# Redesigning a minibinder against a bacterial HNH domain protein

The surface this binder covered had two parts. One was a long helical stretch of the target, lined with lysines, arginines and tyrosines. The other was a patch nearer the C-terminus, where two phenylalanines sat close to an arginine-bearing loop. The target was a bacterial HNH domain-containing protein, and the binder was a 75-residue minibinder with three helices.

Target sequence: MAYKNIEDRKAASKRHYYANKLKYLERNQKYRKYIKDLVRDIKEKTPCADCGVNYPYYVMDFDHLENQEKSNIISFFAQTGRVGALKLELAKCEVVCSNCHRARTHKRLE

Starting binder: QKKLSIKEIIEIAFEKAEDLLFRAIKEGDEEAAEEIMGQFVTFFRKMQYQFNDDDEDEFEDNMDYLTFLVQDKFD

Predicted structure:
């Protein structure tokens, strides 16, 4: 495989994207809104897994059970509109309030 | 040593992300593609307070294009 072929593929992709840019921007905006609303709804409807209290969405975190660094990935999926990938990662998370999330983080360092 | 401008840093990060993303897409490796996208967003979040309005516009345009590449292959 020649490296010059990858540059041709990049150029073709850019031409197609910019010829249809409005369509793709509108699609992205719809996905971002849908994901944002989904994530907020889950946080508002799910009591903290540790203390059992319901808090506003801005107090709640997703705690990734396999890898805590992936909590940033949840926020990324919400920003970029990647619905399928988000749902797969959310299945690996629990909803916890900020206080309990901080307590979990400290306990894991022990 | 010459200090890179914010615009130059954004362009370097985009080119690196684009190259890595094309490789992941060619191999059909969706997990690698999502990791690359996450790293690009993390870069933005670390740098965003240094961005002027034009830098933010350029980053968002780059982000929308990279999103298109991933969606076109995997969605």
């Amino acid at each position: 495989m020649a490296y010059k072929n990858i540059e041709d593929r990049k150029a073709a992709s850019k031409r197609h994207y910019y010829a249809n840019k409005l369509k793709y921007l509108e699609r992205n905006q719809k996905y971002r809104k849908y994901i944002k609303d989904l994530v907020r709804d889950i946080k508002e409807k799910t009591p903290c897994a540790d203390c059992g209290v319901n808090y506003p969405y801005y107090v709640m975190d997703f705690d990734h059970l396999e890898n805590q660094e992936k909590s940033n990935i949840i926020s990324f999926f919400a920003q970029t509109g990647r619905v399928g990938a988000l749902k797969l990662e959310l299945a690996k998370c629990e909803v916890v309030c900020s206080n309990c999330h901080r307590a979990r983080t400290h306990k894991r360092l022990e | 040593q010459k200090k890179l401008s914010i615009k130059e840093i954004i362009e370097i990060a985009f080119e690196k992300a684009e190259d890595l993303l094309f490789r992941a897409i060619k191999e059909g490796d969706e997990e690698a593609a999502e990791e690359i996208m996450g790293q690009f967003v993390t870069f933005f979040r670390k740098m965003q307070y240094q961005f002027n309005d034009d830098d933010e516009d350029e980053f968002e345009d780059n982000m929308d294009y990279l999103t298109f590449l991933v969606q076109d292959k995997f969605d």

All structures and outcomes here were computed from models of the interface, and none was measured. In each trial, a script made substitutions in the best design so far, and the variant was compared with that design.

## Trial 1: Phe68Asp

Phe68Asp scored about level with the starting design and was not kept. The phenylalanine, on binder helix 3, had rested against the target's His16, Tyr17 and Tyr24, whereas aspartate reached only Tyr17. The binder also shifted, and new contacts with target Asn72, Ile73 and Phe76 may have offset the loss.

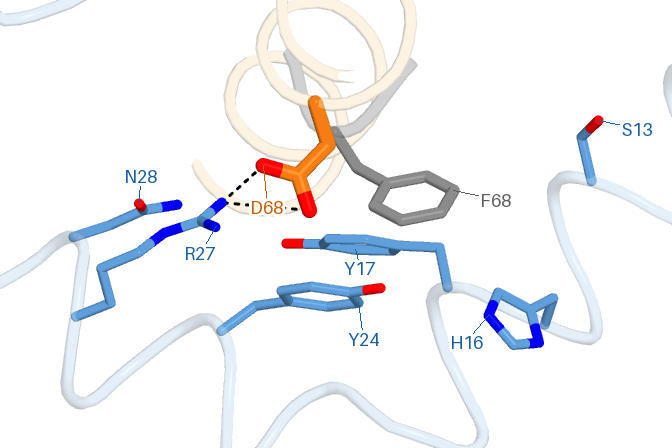
Phe68Asp near target His16, Tyr17 and Tyr24, with the old side chain in gray, the new one in orange and target residues in blue. Throughout, dashed lines are the polar contacts of just the one model drawn; the description keeps to bonds found in a majority of the models.

## Trial 2: Asp61Tyr

Asp61Tyr underperformed in silico. On helix 3, the aspartate had formed a hydrogen bond with target Tyr18 and a salt bridge with target Lys21. The variant could not be placed reliably, so its contacts were unknown, but a neutral ring cannot supply that charge pairing.

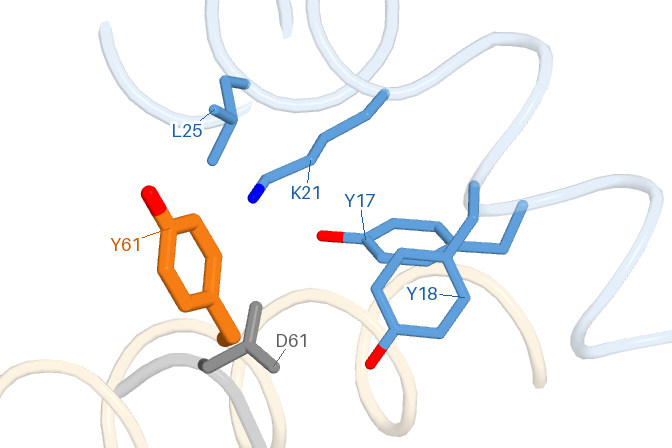
Asp61Tyr beside target Tyr18 and Lys21.

## Trial 3: Asp75Asn

Asp75Asn scored above the starting design and became the best design so far. The binder's C-terminal residue gave up a salt bridge with target Arg82 and now only grazed it. Elsewhere, binder Phe22 gained contact with target Ser13, and binder Glu34 with target Ile73 and Phe76. The local contacts did not explain the improvement.

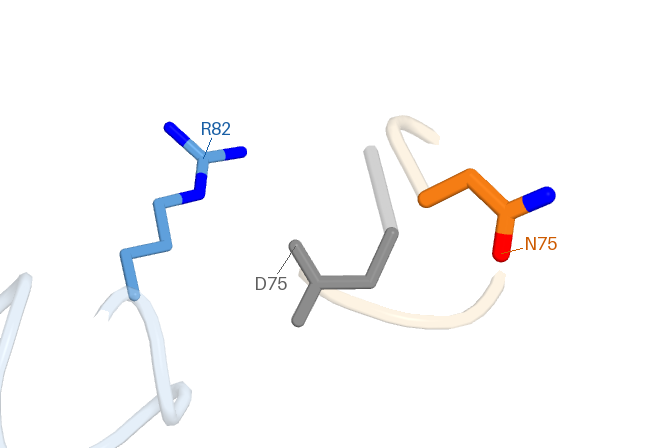
Asp75Asn beside target Arg82.

## Trial 4: Asp64Ile

Asp64Ile scored far below the best design so far. This helix 3 aspartate had lain against target Leu25 while pairing with target Arg32. Isoleucine left the model without a dependable binding arrangement, perhaps because a branched, greasy side chain suited these partly polar surroundings poorly.

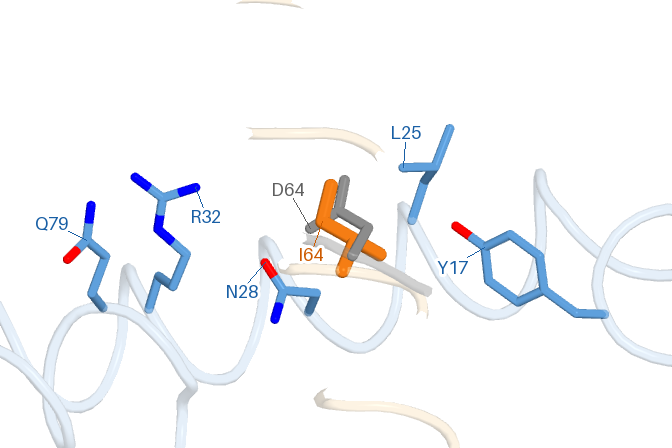
Asp64Ile near target Leu25 and Arg32.

## Trial 5: Glu34Phe

With Glu34Phe, the design underperformed in silico. The helix 2 glutamate had touched target Ile73 and Phe76 and formed a salt bridge with Arg82. The ring settled against target Phe77 and Ala85 instead, and these hydrophobic contacts apparently did not repay the lost charge pair.

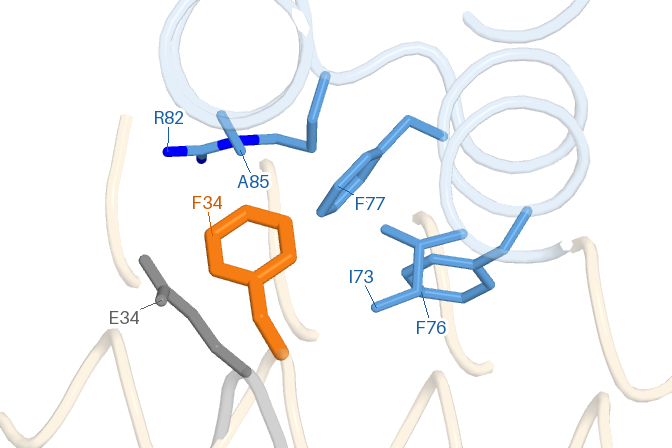
Glu34Phe among target Ile73, Phe76, Phe77, Arg82 and Ala85.

## Trial 6: Phe22Gln

Phe22Gln outperformed the best design so far in silico and was carried forward. On helix 1, phenylalanine had contacted target Ile6, Arg9, Lys10 and Ser13. Glutamine kept the first two contacts and hydrogen-bonded to Ser13, which lost its bond to binder Tyr65. Binder Asn75 also gained a hydrogen bond to target Arg82. An amide plausibly suited this largely polar site because it could both fill space and form hydrogen bonds.

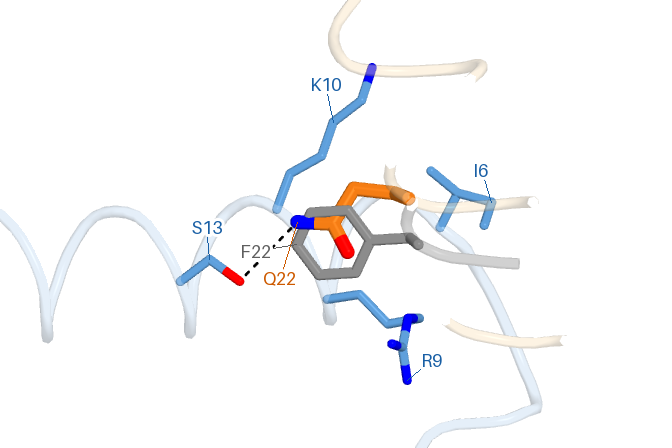
Phe22Gln facing target Ile6, Arg9, Lys10 and Ser13.

## Trial 7: Val41Gln

Val41Gln scored below the best design so far. Valine, on helix 2, had sat against target Ser75 and Gln79, but glutamine only brushed Gln79. Binder Glu34 lost its salt bridge, and binder Thr42 lost its hydrogen bonds to target Asn72 and Ser75. Despite gains elsewhere, the longer side chain seemed to unsettle this helix's contacts.

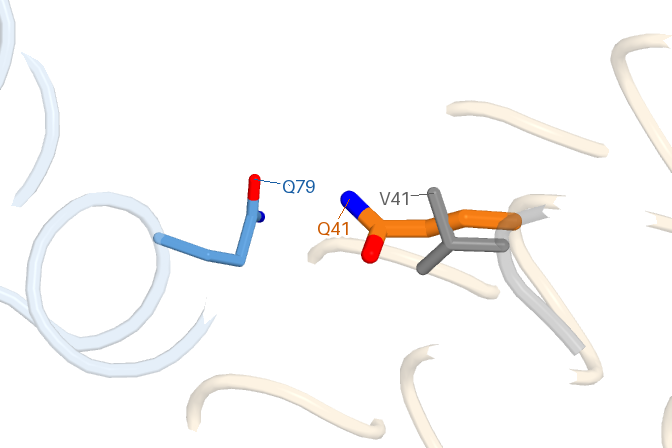
Val41Gln near target Gln79, with the old binder laid onto the new pose.

## Trial 8: Lys26Leu + Asp61Trp

Together, Lys26Leu + Asp61Trp underperformed in silico. Leucine on helix 1 kept the lysine's contact with target Arg9 and added Ile6. Tryptophan leaned on target Lys21 where aspartate had made a salt bridge, and binder Glu34 lost its pairing with target Arg82. The missing charge at 61 echoed trial 2, though neither substitution was isolated.

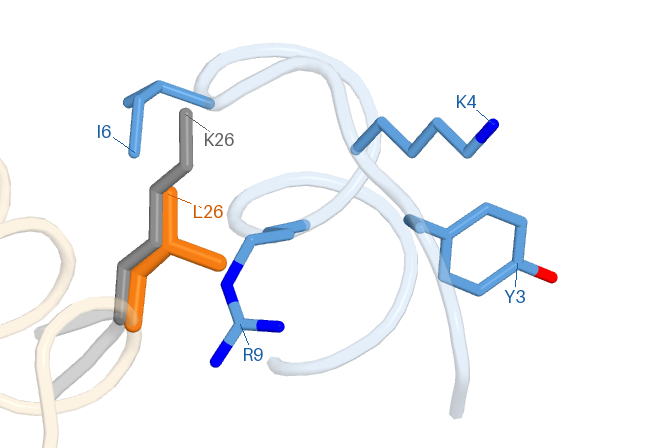
Lys26Leu near target Ile6 and Arg9.

## Trial 9: Thr42Arg

Thr42Arg came in below the best design so far. The helix 2 threonine had hydrogen-bonded to target Asn72 and Ser75. Arginine touched both, along with Ser71, but kept only the bond to Asn72. That loss, or extra positive charge near an already basic surface, may have outweighed its reach.

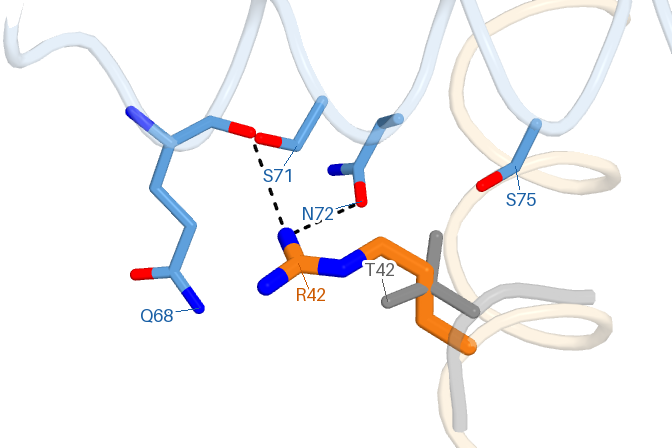
Thr42Arg beside target Ser71, Asn72 and Ser75.

## Trial 10: Glu18Met + Phe68Asn

Glu18Met + Phe68Asn underperformed by a wide margin in silico. Glu18, on helix 1, had touched target Lys10 and paired with target Lys14, while Phe68 had met the target's aromatic cluster. No trustworthy complex emerged. The tolerance of aspartate at 68 cast some suspicion on the loss of Glu18, but the pair could not be separated.

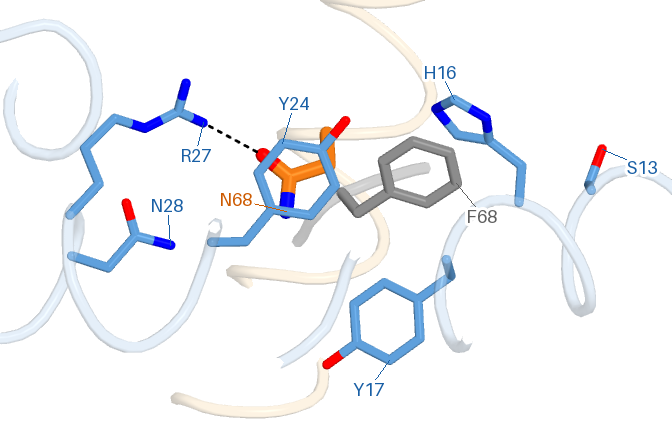
Phe68Asn near target His16, Tyr17 and Tyr24.

## Trial 11: Glu18Phe + Met63Asn

Glu18Phe + Met63Asn scored far below the best design so far. It removed the same acid facing target Lys10 and Lys14, along with a helix 3 methionine that had touched target Gln79. The binder's placement was again uncertain. Two large drops now shared the loss of Glu18, which suggested a role for its charge without proving one.

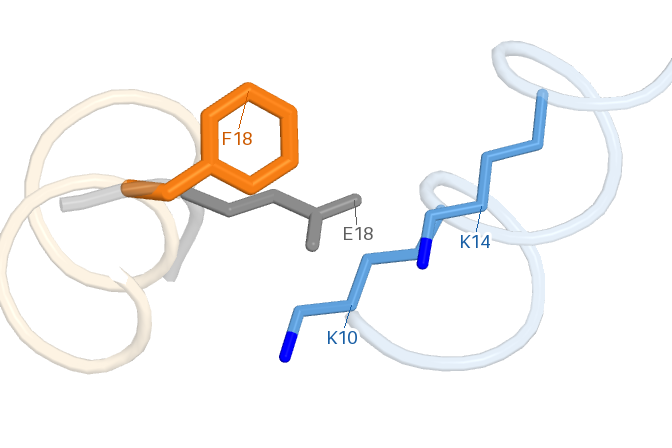
Glu18Phe near target Lys10 and Lys14, with the variant laid onto the earlier design's pose.

## Trial 12: Met63His

Met63His underperformed in silico. Histidine traded methionine's contact with target Gln79 for a hydrogen bond to target Arg32, which binder Thr67 also engaged. Binder Lys26, Val41 and Thr42 each lost a contact, so the new bonds may have come at the expense of the wider fit.

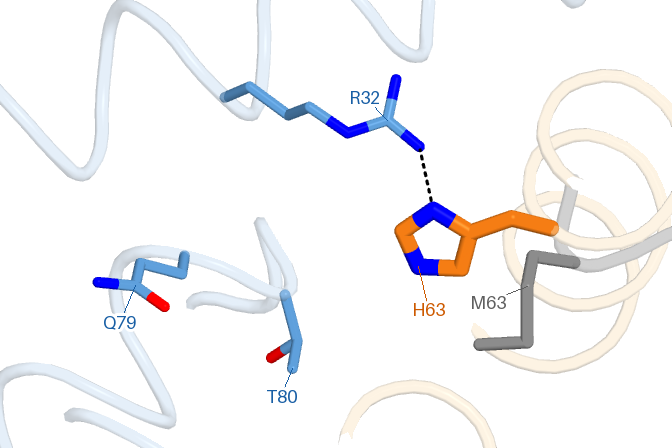
Met63His near target Arg32, Gln79 and Thr80.

## Trial 13: Gly38Thr + Tyr49Asn

The helix 2 pair Gly38Thr + Tyr49Asn scored below the best design so far. Threonine pressed against target Asn72 and Phe76, which glycine had only skimmed, while position 49 made no consistent target contact in either form. Binder Thr42 and Asn75 lost hydrogen bonds. Crowding at 38 was a possible cause, as was an effect of Tyr49Asn on the binder's fold.

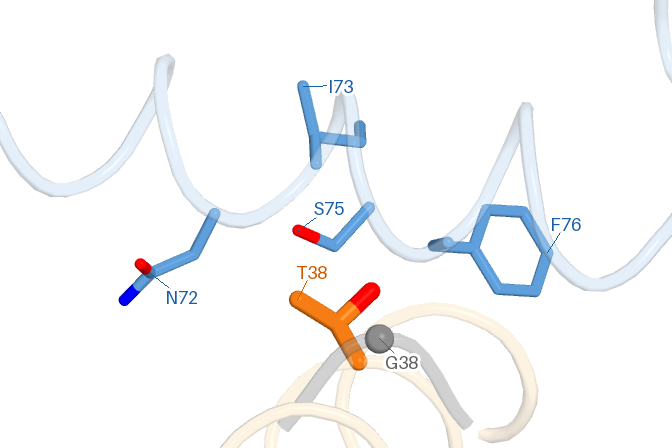
Gly38Thr beside target Asn72, Ser75 and Phe76.

## Trial 14: Arg23Asp + Glu34Asp

Arg23Asp + Glu34Asp scored far above the best design so far, and both substitutions were kept. On helix 1, arginine had merely touched target Ile6, whereas aspartate formed a salt bridge with target Arg9. At 34, the shorter acid preserved the bridge to target Arg82 and lay against Phe77 and Arg82 instead of Phe76.

Binder Phe14, Asp19 and Gln22 gained contacts along the target's basic helix, while binder Val41 and Thr42 lost some. Better charge matching and a closer seating of helix 1 were plausible explanations, although neither substitution could be credited alone.

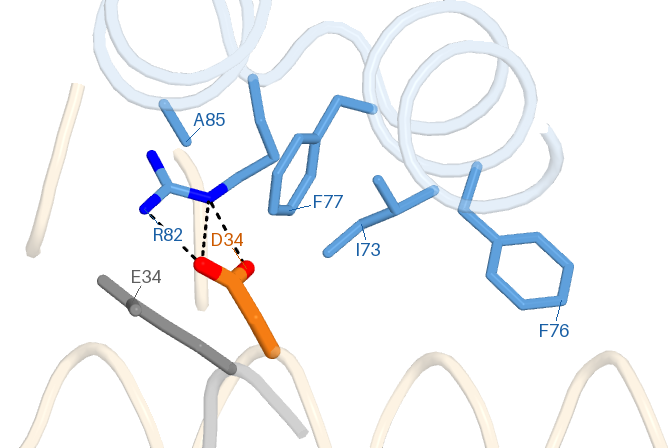
Glu34Asp near target Phe76, Phe77 and Arg82.

## Trial 15: Phe14Leu

Phe14Leu underperformed heavily in silico. The helix 1 ring had lain against target Lys14, and leucine made no lasting contact with the target. Binder Lys26, Asp61 and Gln71 also lost contacts. A broad aromatic face can cradle a lysine side chain, which leucine was probably too small to do here.

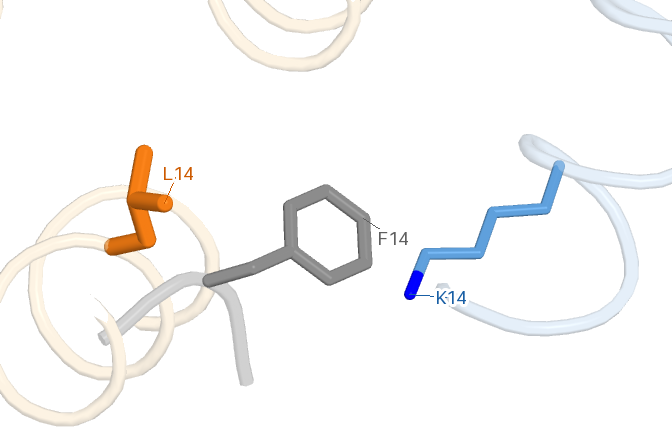
Phe14Leu beside target Lys14.

## Trial 16: Asp34Glu + Gly38Ile

Asp34Glu + Gly38Ile fell far below the best design so far. Glutamate retained the bridge to target Arg82 but moved from Phe77 back to Phe76. Isoleucine met target Ile73 and Phe76, where glycine had hardly touched Phe76. Binder Phe14 lost target Lys14, and binder Asp61 lost target Tyr18. The combined bulk on helix 2 may have nudged the binder away from those partners.

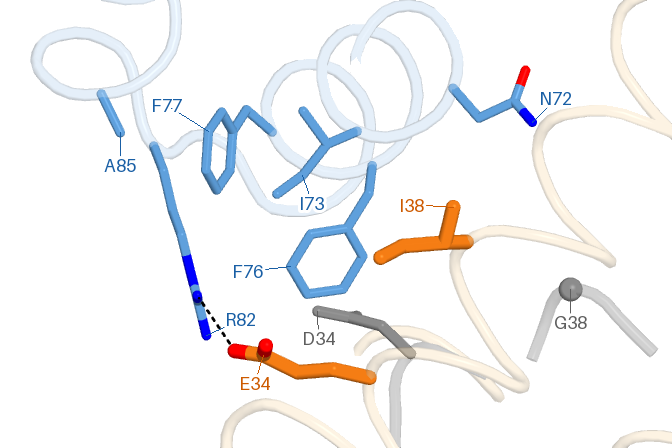
Asp34Glu + Gly38Ile near target Ile73, Phe76, Phe77 and Arg82.

## Trial 17: Phe14Asp

Phe14Asp scored far below the best design so far. An acid might have paired with target Lys14, which the ring had touched, but the model found no convincing placement. Taken with the leucine result, this suggested that the position needed the ring's size and shape.

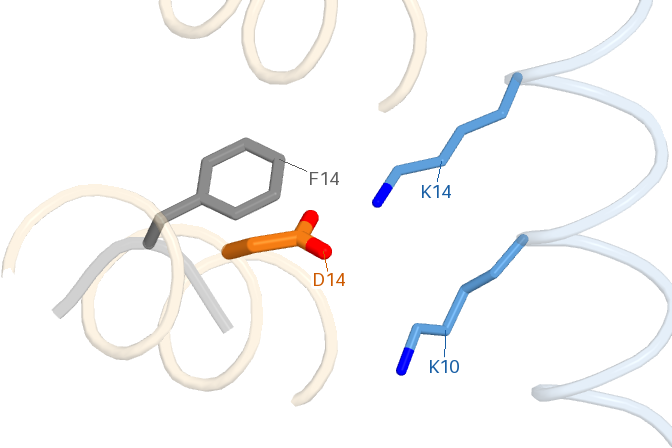
Phe14Asp near target Lys10 and Lys14, with the variant laid onto the earlier design's pose.

## Trial 18: Glu30Ser

Glu30Ser underperformed sharply in silico. The helix 2 glutamate had run alongside target Arg82 and formed a salt bridge with it, while serine scarcely reached it. Binder Asp61 and Gln71 also lost contacts. Glutamate's length and charge both probably mattered, even with binder Asp34 nearby.

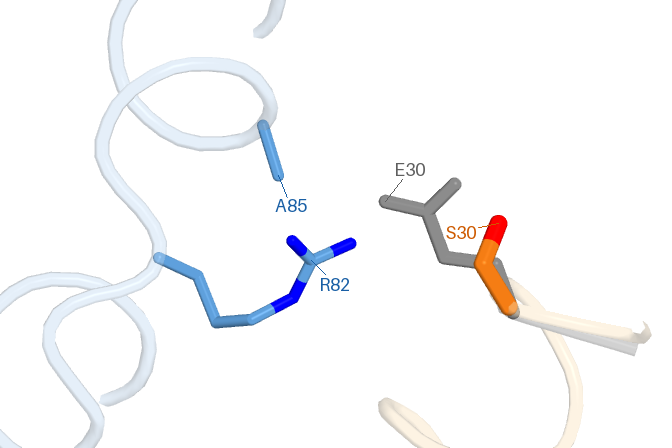
Glu30Ser near target Arg82 and Ala85.

## Trial 19: Glu30Leu + Asn75Leu

Glu30Leu + Asn75Leu scored far below the best design so far. Leucine at 30 lost the salt bridge and only grazed target Arg82. Asn75 had touched target Tyr31 and hydrogen-bonded to Arg82 and the Gly81 backbone, but its replacement merely brushed Gly81. Stripping polar partners from this loop was the likely cost, although trial 18 suggested that losing Glu30 could have been enough.

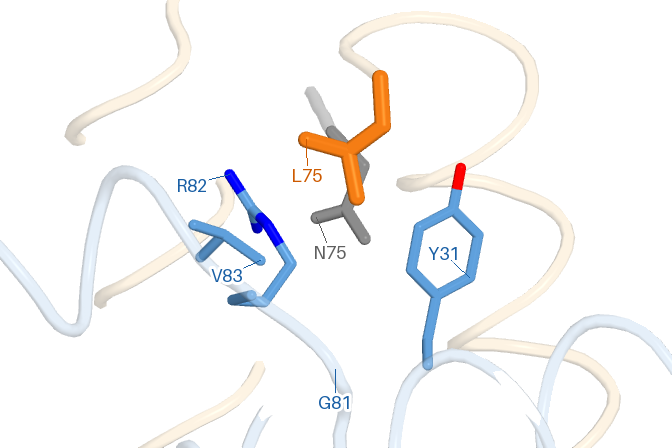
Asn75Leu near target Tyr31, Gly81 and Arg82.

## The resulting design

The best design overall came from trial 14 and carried Phe22Gln + Arg23Asp + Glu34Asp + Asp75Asn. It scored far above the starting design, with a confidently predicted interface.

Final binder: QKKLSIKEIIEIAFEKAEDLLQDAIKEGDEEAADEIMGQFVTFFRKMQYQFNDDDEDEFEDNMDYLTFLVQDKFN

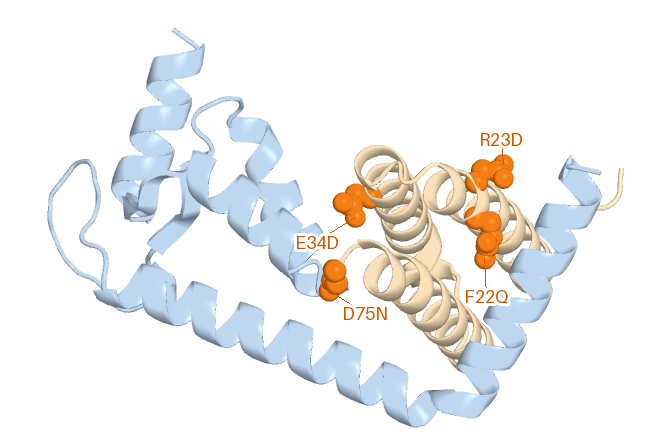
The final complex, with the target in pale blue, the binder in pale orange and side chains that differ from the start as orange spheres.

## What this target wants from a binder

The predictions favored acids placed against the target's basic residues. On binder helix 1, Glu18, Asp19 and Asp23 paired with target Lys14, Lys10 and Arg9, respectively, though none was tested alone. That helix also did best with an aromatic ring at 14, against target Lys14, and a glutamine at 22, bonded to target Ser13.

Target Arg82 formed a second anchor. The models favored glutamate at binder position 30, an acid at 34 (aspartate in the best design) and a neutral amide at 75. On helix 3, they favored aspartates at 61 and 64, near target Lys21 and Leu25. Binder Tyr65 and Phe68 covered the area around target Tyr17, although the ring at 68 appeared replaceable in the starting design.

The predictions argued against swapping interface acids for hydrophobic residues, shrinking Phe14 or Glu30, and enlarging Val41 or Thr42. Both variants that filled the space at Gly38 also scored lower, though each carried a second substitution. On this surface, extra contact seldom helped when it came at the cost of a salt bridge or hydrogen bond.